# Shaping a nanobody against ClpS

The starting design is a 125-residue nanobody modelled against ClpS, the ATP-dependent Clp protease adapter protein of Neisseria meningitidis serogroup B.

Target: MTAQHQSDTLLHRLNTLPPKRYGVFLLNDDYTTMEFVVEILTEIFMLGQEQAVAVMLLVHHEGKGLCGTYTRDIAQTKQQQVMQRAKAEGHPLQCIVEEI

Starting binder: QVQLQESGGGLVQAGGSLRLSCTTSGFTMLLADLSWFRQAPGEEREFVGAIRGIDGSTDYADSVEGRFTISRDNAKNTFYLQMNSLKTEDTAVYYCAREPVRLSVPSHKYTPDVWGQGTQVTVSS

Predicted complex (target, then binder):
Amino acid sequence: MTAQHQSDTLLHRLNTLPPKRYGVFLLNDDYTTMEFVVEILTEIFMLGQEQAVAVMLLVHHEGKGLCGTYTRDIAQTKQQQVMQRAKAEGHPLQCIVEEI
Amino acid sequence: QVQLQESGGGLVQAGGSLRLSCTTSGFTMLLADLSWFRQAPGEEREFVGAIRGIDGSTDYADSVEGRFTISRDNAKNTFYLQMNSLKTEDTAVYYCAREPVRLSVPSHKYTPDVWGQGTQVTVSS
């Protein structure tokens, strides 16, 4: 392997390192309904009904529930979709993105 | 659209039993609190009992505790009021009702947002 091939191989390896992973979380509050949270989880995060109920119960019991894990741009898009829907329907639901 | 429909009312002798049904549609029963109220002529609607969506726990008014039982069948989207040892003072229109459950479930009294049409229960001596 020539020096140019070794340099290209190293650059390729650096360019193919897996992107950082981010979790998208919902936070508990006193006013958002459980049904709305399940709706968010099924429609935006594509969870099945049983999994959506399970995550919603984690938000209720633990204060915070993981909706999914994505790359940064996708996680931020998911967060924005949640915040827009919650505002439109009058829920104070908060959605955060954290590196994991 | 959220809908509730009571059935099973009728005439029964004191000491008898009756089971009311409430068929639901347009919401998930596990994600709501479900309740029964009753209203006698000239009186305000009074709480009878409720079943919480999350854990299935029940709560009853003192006047019916020990005689009435609430249960649910999630597969049929139906919940029930089993009324035993009926008394003439149980005569009323019975309503089923629902309230959506908040993420932080309140520890306070039920405040329904949707009501059924009501079913008459008449207890004769």

Residues are numbered sequentially along each chain, without an antibody numbering scheme. The binder's CDR3 loop, from Val101 to Ser104, forms backbone hydrogen bonds with target Asp29, Thr32 and Met34, while its Leu103 sits among target Asn28, Thr32, Val37, Met56 and Val59. Binder Leu31 in CDR1 rests on target Glu35 and Val38, and binder Ile54 in CDR2 meets target Met34 and Leu57.

All structures and binding outcomes here are computed predictions, not measurements. Each candidate adds a binder mutation to the reference, the best design so far.

## 1. p.Leu103Glu

Problem: What does p.Leu103Glu do to target engagement?

Solution: Engagement is predicted to be far weaker. No reliable pose emerges, so the new contacts are unknown. Leucine lies against nonpolar target Val37, Met56 and Val59, where burying a charge is probably costly. The reference stays.

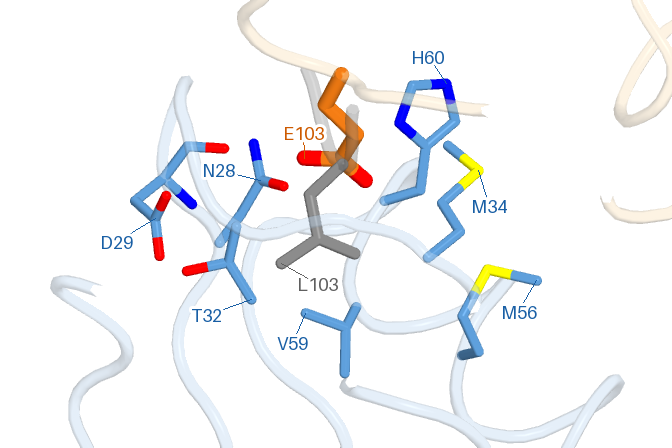
The p.Leu103Glu site, with the old side chain gray, the new one orange and target residues, including Met56 and Val59, blue. The close-ups each come from a single predicted structure, whose polar contacts are dashed; a bond that most other predictions lack is treated as absent in the text.

## 2. p.Leu31Phe

Problem: Does p.Leu31Phe make the binder–target association less stable?

Solution: No, predicted stability is about the same. Phenylalanine keeps leucine's contacts with target Glu35 and Val38 and also reaches Val53 and Met56, while binder Ile54 leaves target Met34. The larger hydrophobe seems to fit without net benefit, so leucine stays.

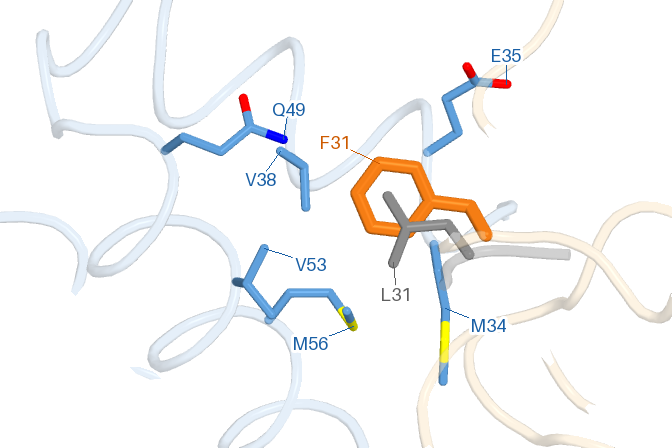
The p.Leu31Phe site with target Glu35, Val38, Val53 and Met56.

## 3. p.Ser104Ala

Problem: In which direction does p.Ser104Ala shift affinity?

Solution: Probably downward, though the prediction is uncertain. Alanine keeps the backbone bond to target Asp29 and still touches Asp30, but cannot hydrogen-bond to it. A methyl group may be a poorer neighbour for that carboxylate than a hydroxyl. Serine stays.

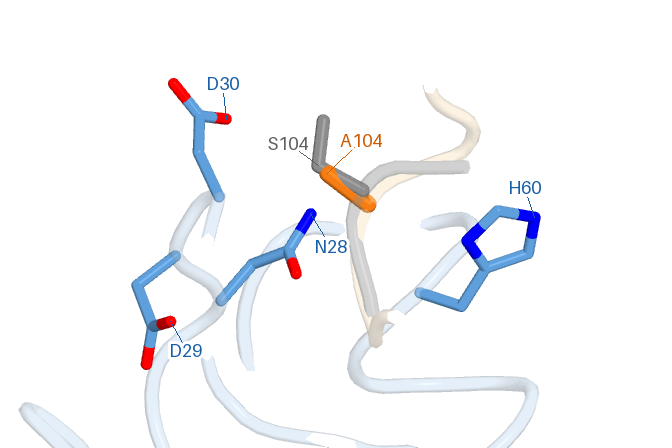
The p.Ser104Ala site with target Asp29 and Asp30.

## 4. p.Pro100Tyr

Problem: How does p.Pro100Tyr affect target engagement?

Solution: Weaker engagement is predicted. Tyrosine lies against target Thr33, which proline only grazes, but binder Leu103 loses its packing with target Thr32, and binder Ile54 with target Met34. Proline's rigid ring may help shape CDR3, and it is retained.

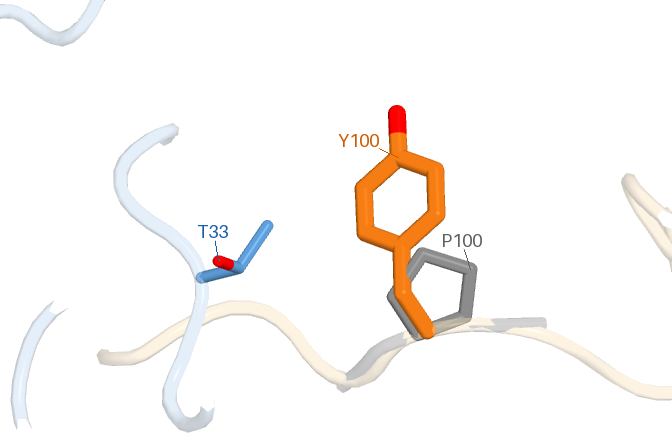
The p.Pro100Tyr site with target Thr33.

## 5. p.Leu31His

Problem: Does p.Leu31His destabilize the association?

Solution: Yes, it is predicted to be far less stable. The complex cannot be modelled with confidence. Since phenylalanine is tolerated in leucine's place beside target Glu35 and Val38, histidine's polarity is a likelier cause than its size. Leucine stays.

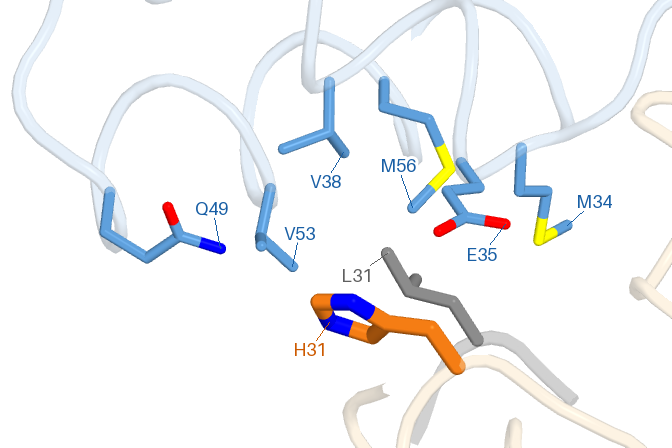
The p.Leu31His site with target Glu35 and Val38.

## 6. p.Ser104Gly

Problem: Which way does p.Ser104Gly move affinity?

Solution: Slightly upward, by prediction. Glycine keeps the backbone bond to target Asp29 and gives up serine's contacts with target Asp30, which binder Val105 now touches. Having no side chain may let the loop settle in a way alanine cannot. This candidate becomes the reference.

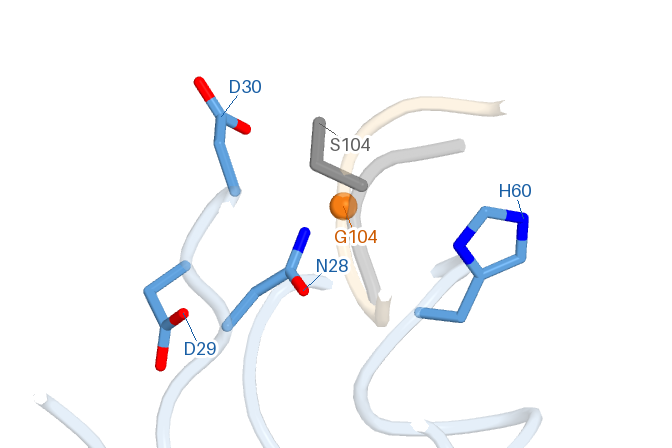
The p.Ser104Gly site with target Asp29 and Asp30.

## 7. p.Val101Leu

Problem: What is the consequence of p.Val101Leu for target engagement?

Solution: Stronger engagement is predicted. Like valine, leucine touches target Met34 and bonds to its backbone. The longer side chain may fit the methionine better, though the contacts alone do not explain the gain, and binder Arg98 even loses its salt bridge to target Glu35. The mutation is carried forward.

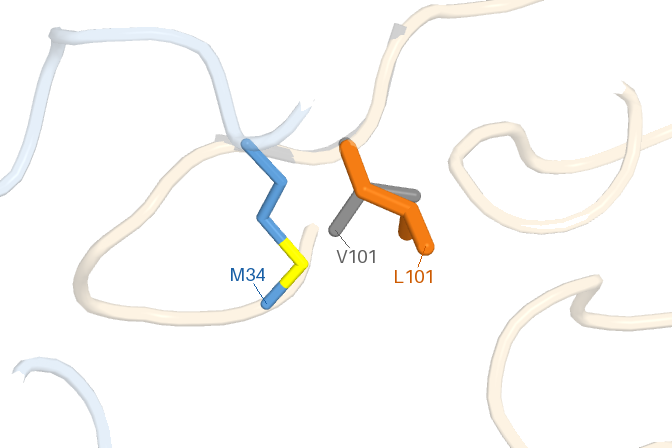
The p.Val101Leu site with target Met34.

## 8. p.Gly104Thr

Problem: Is the association less stable with p.Gly104Thr?

Solution: No, modelled stability is about the same. Threonine keeps the backbone bond to target Asp29 and adds hydrogen bonds to target Asn28, Asp30 and the Asp29 backbone. These may only offset the cost of shedding water and losing glycine's freedom. Glycine stays.

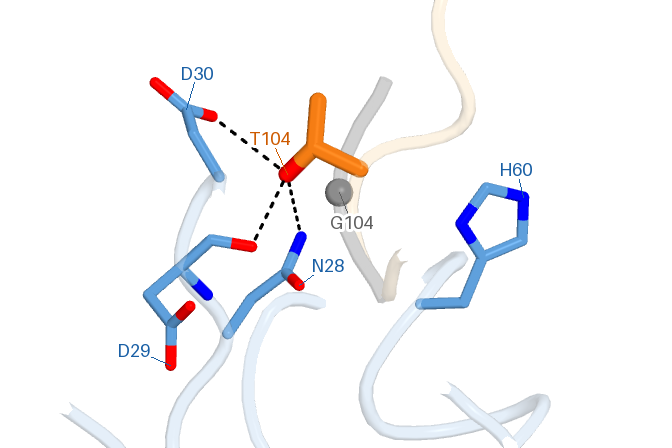
The p.Gly104Thr site with target Asn28, Asp29 and Asp30.

## 9. p.Leu30Ile

Problem: In which direction does p.Leu30Ile shift affinity?

Solution: Neither; predicted affinity is essentially unchanged. Both isomers merely brush target Val53, so the branching of this CDR1 side chain probably matters little. The reference stays.

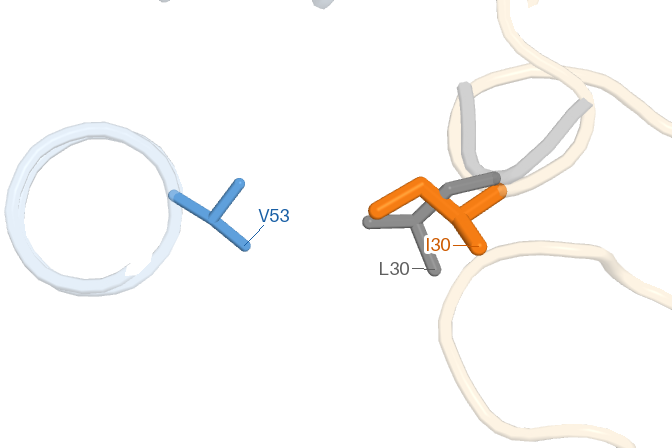
The p.Leu30Ile site with target Val53.

## 10. p.Leu103His

Problem: What does p.Leu103His do to target engagement?

Solution: Far weaker engagement is predicted. Histidine occupies leucine's pocket and hydrogen-bonds to target Asn28 and His60, but loses contact with Val59. The backbone bond from binder Gly104 also moves from target Asp29 to Asp30. The new bonds apparently cannot repay burying a polar ring among nonpolar groups. Leucine stays.

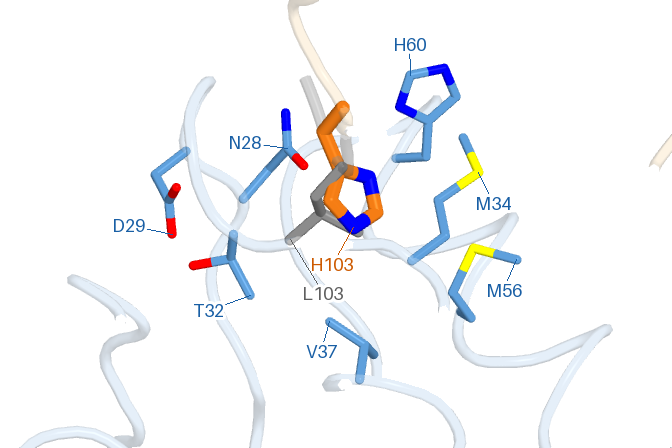
The p.Leu103His site with target Asn28, Val37, Met56 and His60.

## 11. p.Leu103Phe

Problem: Does p.Leu103Phe make the association less stable?

Solution: Yes, predicted stability falls. Phenylalanine keeps leucine's contacts and also presses against target Asp29 and His60, while binder Gly104 again switches its bond to target Asp30. A nonpolar ring seems less harmful than a polar one, but its bulk may displace the loop. Leucine stays.

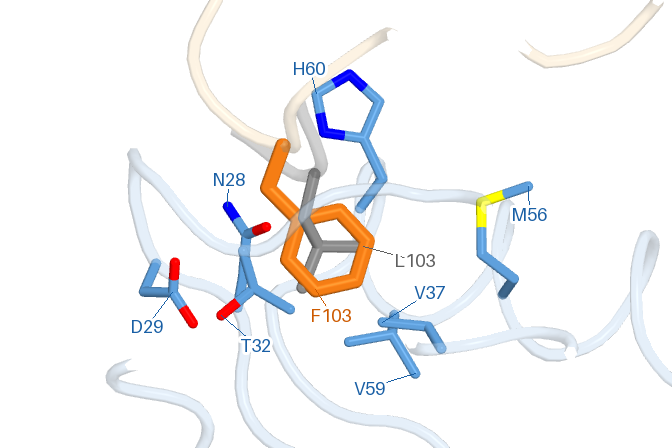
The p.Leu103Phe site with target Asp29, Val37, Val59 and His60.

## 12. p.Asp55Ser

Problem: Which way does p.Asp55Ser move affinity?

Solution: Neither way; computed affinity is about level. Neither residue at this CDR2 position holds a lasting contact with the target, which may be why removing the charge matters little. The reference stays.

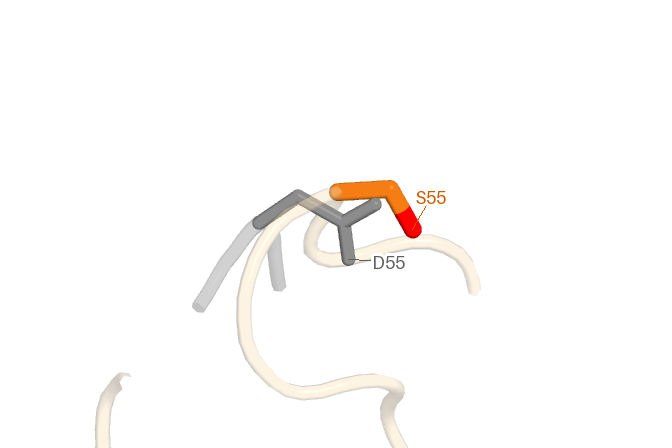
The p.Asp55Ser site, with no target residue near enough to draw.

## 13. p.Ile54Val

Problem: How does p.Ile54Val affect target engagement?

Solution: No real change is predicted. In the reference, isoleucine touches target Leu57, whereas valine touches both Leu57 and Met34. This nonpolar patch seems to accept the smaller side chain equally well. Isoleucine stays.

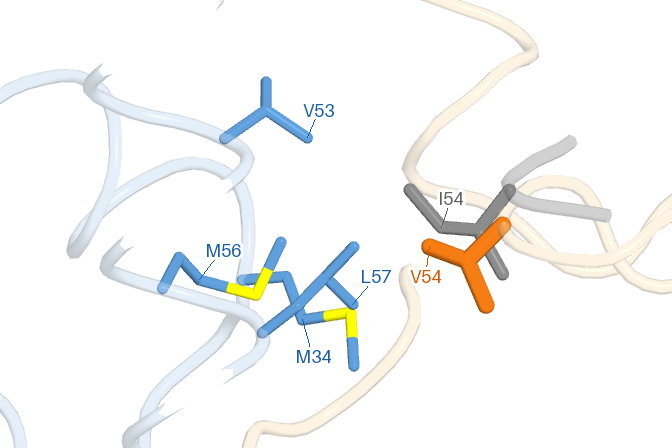
The p.Ile54Val site with target Met34 and Leu57.

## 14. p.Thr111Gly

Problem: Does p.Thr111Gly destabilize the association?

Solution: Probably, though the prediction leaves doubt. Neither residue steadily contacts the target, and binder Arg98 and Tyr110 gain contacts with target Glu35 and Tyr31, respectively. The contacts therefore do not explain a loss; glycine might loosen CDR3. Threonine stays.

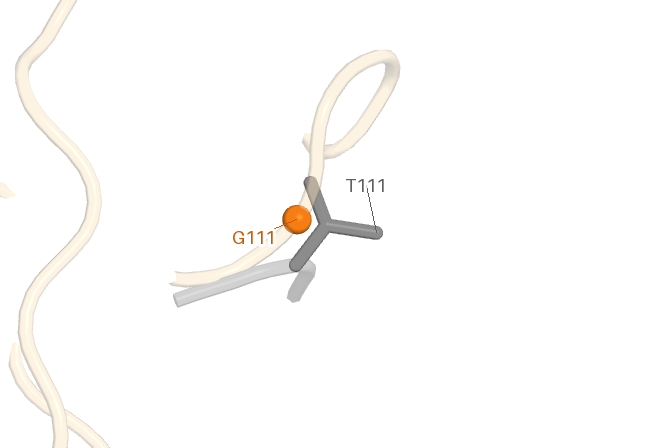
The p.Thr111Gly site, with no target residue near enough to draw.

## 15. p.Thr28Leu

Problem: In which direction does p.Thr28Leu shift affinity?

Solution: Upward; predicted affinity rises slightly. Threonine only skims target Glu35, whereas leucine rests against target Gln49, perhaps extending CDR1's footprint. Binder Ile54 also regains target Met34, and binder Arg98 its salt bridge to target Glu35. This candidate becomes the reference.

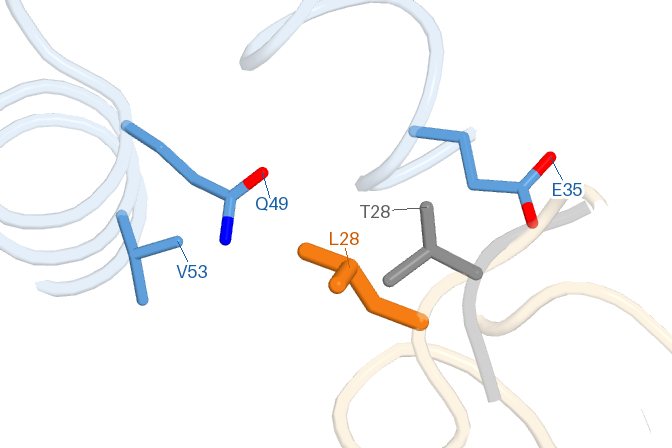
The p.Thr28Leu site with target Glu35, Gln49 and Val53.

## 16. p.Ile54Gln

Problem: What is the consequence of p.Ile54Gln for target engagement?

Solution: Engagement is expected to stay about the same. Glutamine trades isoleucine's contact with target Met34 for one with target Leu57. With valine also tolerated, this position appears undemanding. Isoleucine stays.

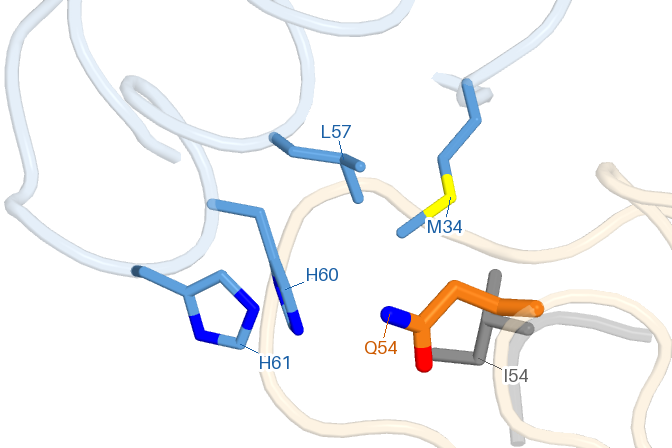
The p.Ile54Gln site with target Met34 and Leu57.

## 17. p.Ala32Tyr

Problem: Is the association less stable with p.Ala32Tyr?

Solution: No, it is predicted to be more stable. Alanine has no persistent target contact, while tyrosine lies against target Glu35 and hydrogen-bonds to it. That combination apparently outweighs the loss of binder Arg98's salt bridge to the same glutamate. The mutation is carried forward.

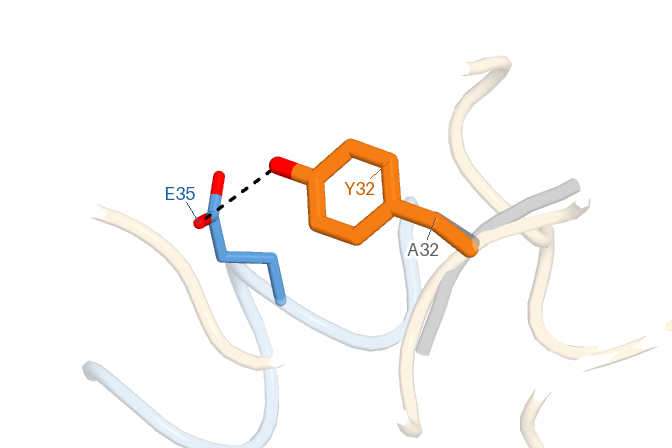
The p.Ala32Tyr site with target Glu35.

## 18. p.Tyr32Arg

Problem: Which way does p.Tyr32Arg move affinity?

Solution: Downward; predicted affinity drops. Arginine replaces tyrosine's packing and hydrogen bond with a salt bridge to target Glu35. Binder Leu30 and Leu31 lose touch with target Val53 and Met34, respectively, suggesting that the ring helps seat CDR1 in a way charge pairing does not. Tyrosine stays.

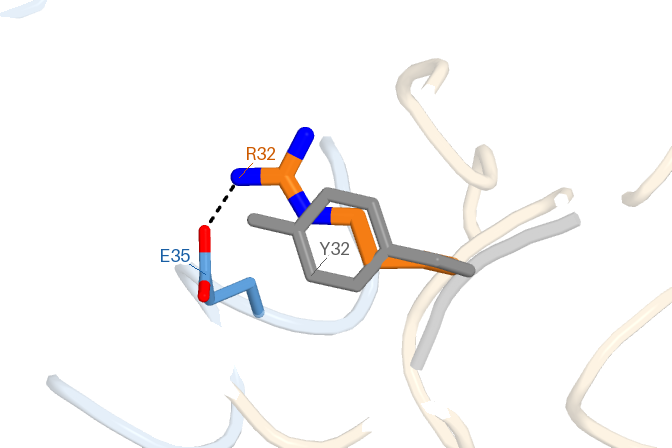
The p.Tyr32Arg site with target Glu35.

## The resulting design

The best design carries p.Thr28Leu + p.Ala32Tyr + p.Val101Leu + p.Ser104Gly. It is predicted to bind far better than the start, with a confidently modelled interface.

Final binder: QVQLQESGGGLVQAGGSLRLSCTTSGFLMLLYDLSWFRQAPGEEREFVGAIRGIDGSTDYADSVEGRFTISRDNAKNTFYLQMNSLKTEDTAVYYCAREPLRLGVPSHKYTPDVWGQGTQVTVSS

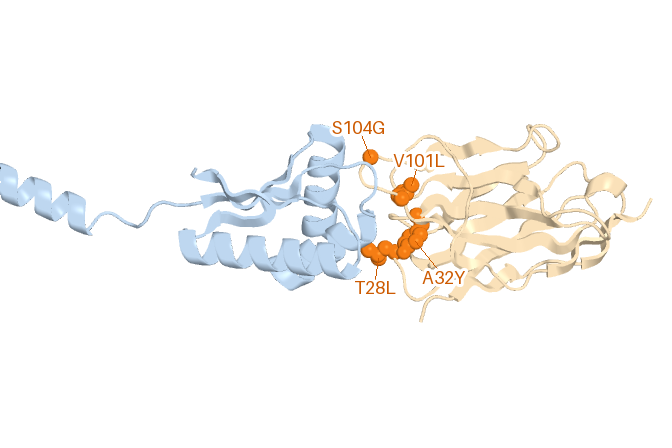
The final complex, with the target pale blue, the binder pale orange and side chains that differ from the start as orange spheres.

## What ClpS wants from a binder

The predictions favor a CDR3 that hydrogen-bonds along the target backbone from Asp29 to Met34 and places binder Leu103 against target Val37, Met56 and Val59. Around that anchor, they favor binder Leu101 on target Met34, and glycine or threonine at binder position 104. In CDR1, they favor leucine at 28 beside target Gln49, leucine or phenylalanine at 31 against target Val38, and tyrosine at 32 on target Glu35. Binder positions 30, 54 and 55 tolerate the substitutions tried.

The predictions argue against charge or rings at binder position 103, histidine at 31, arginine in place of tyrosine at 32, tyrosine at 100, and probably alanine at 104 and glycine at 111. Extra hydrogen bonds and salt bridges do not reliably raise predicted affinity, and they seem a poor trade for well-fitted nonpolar packing.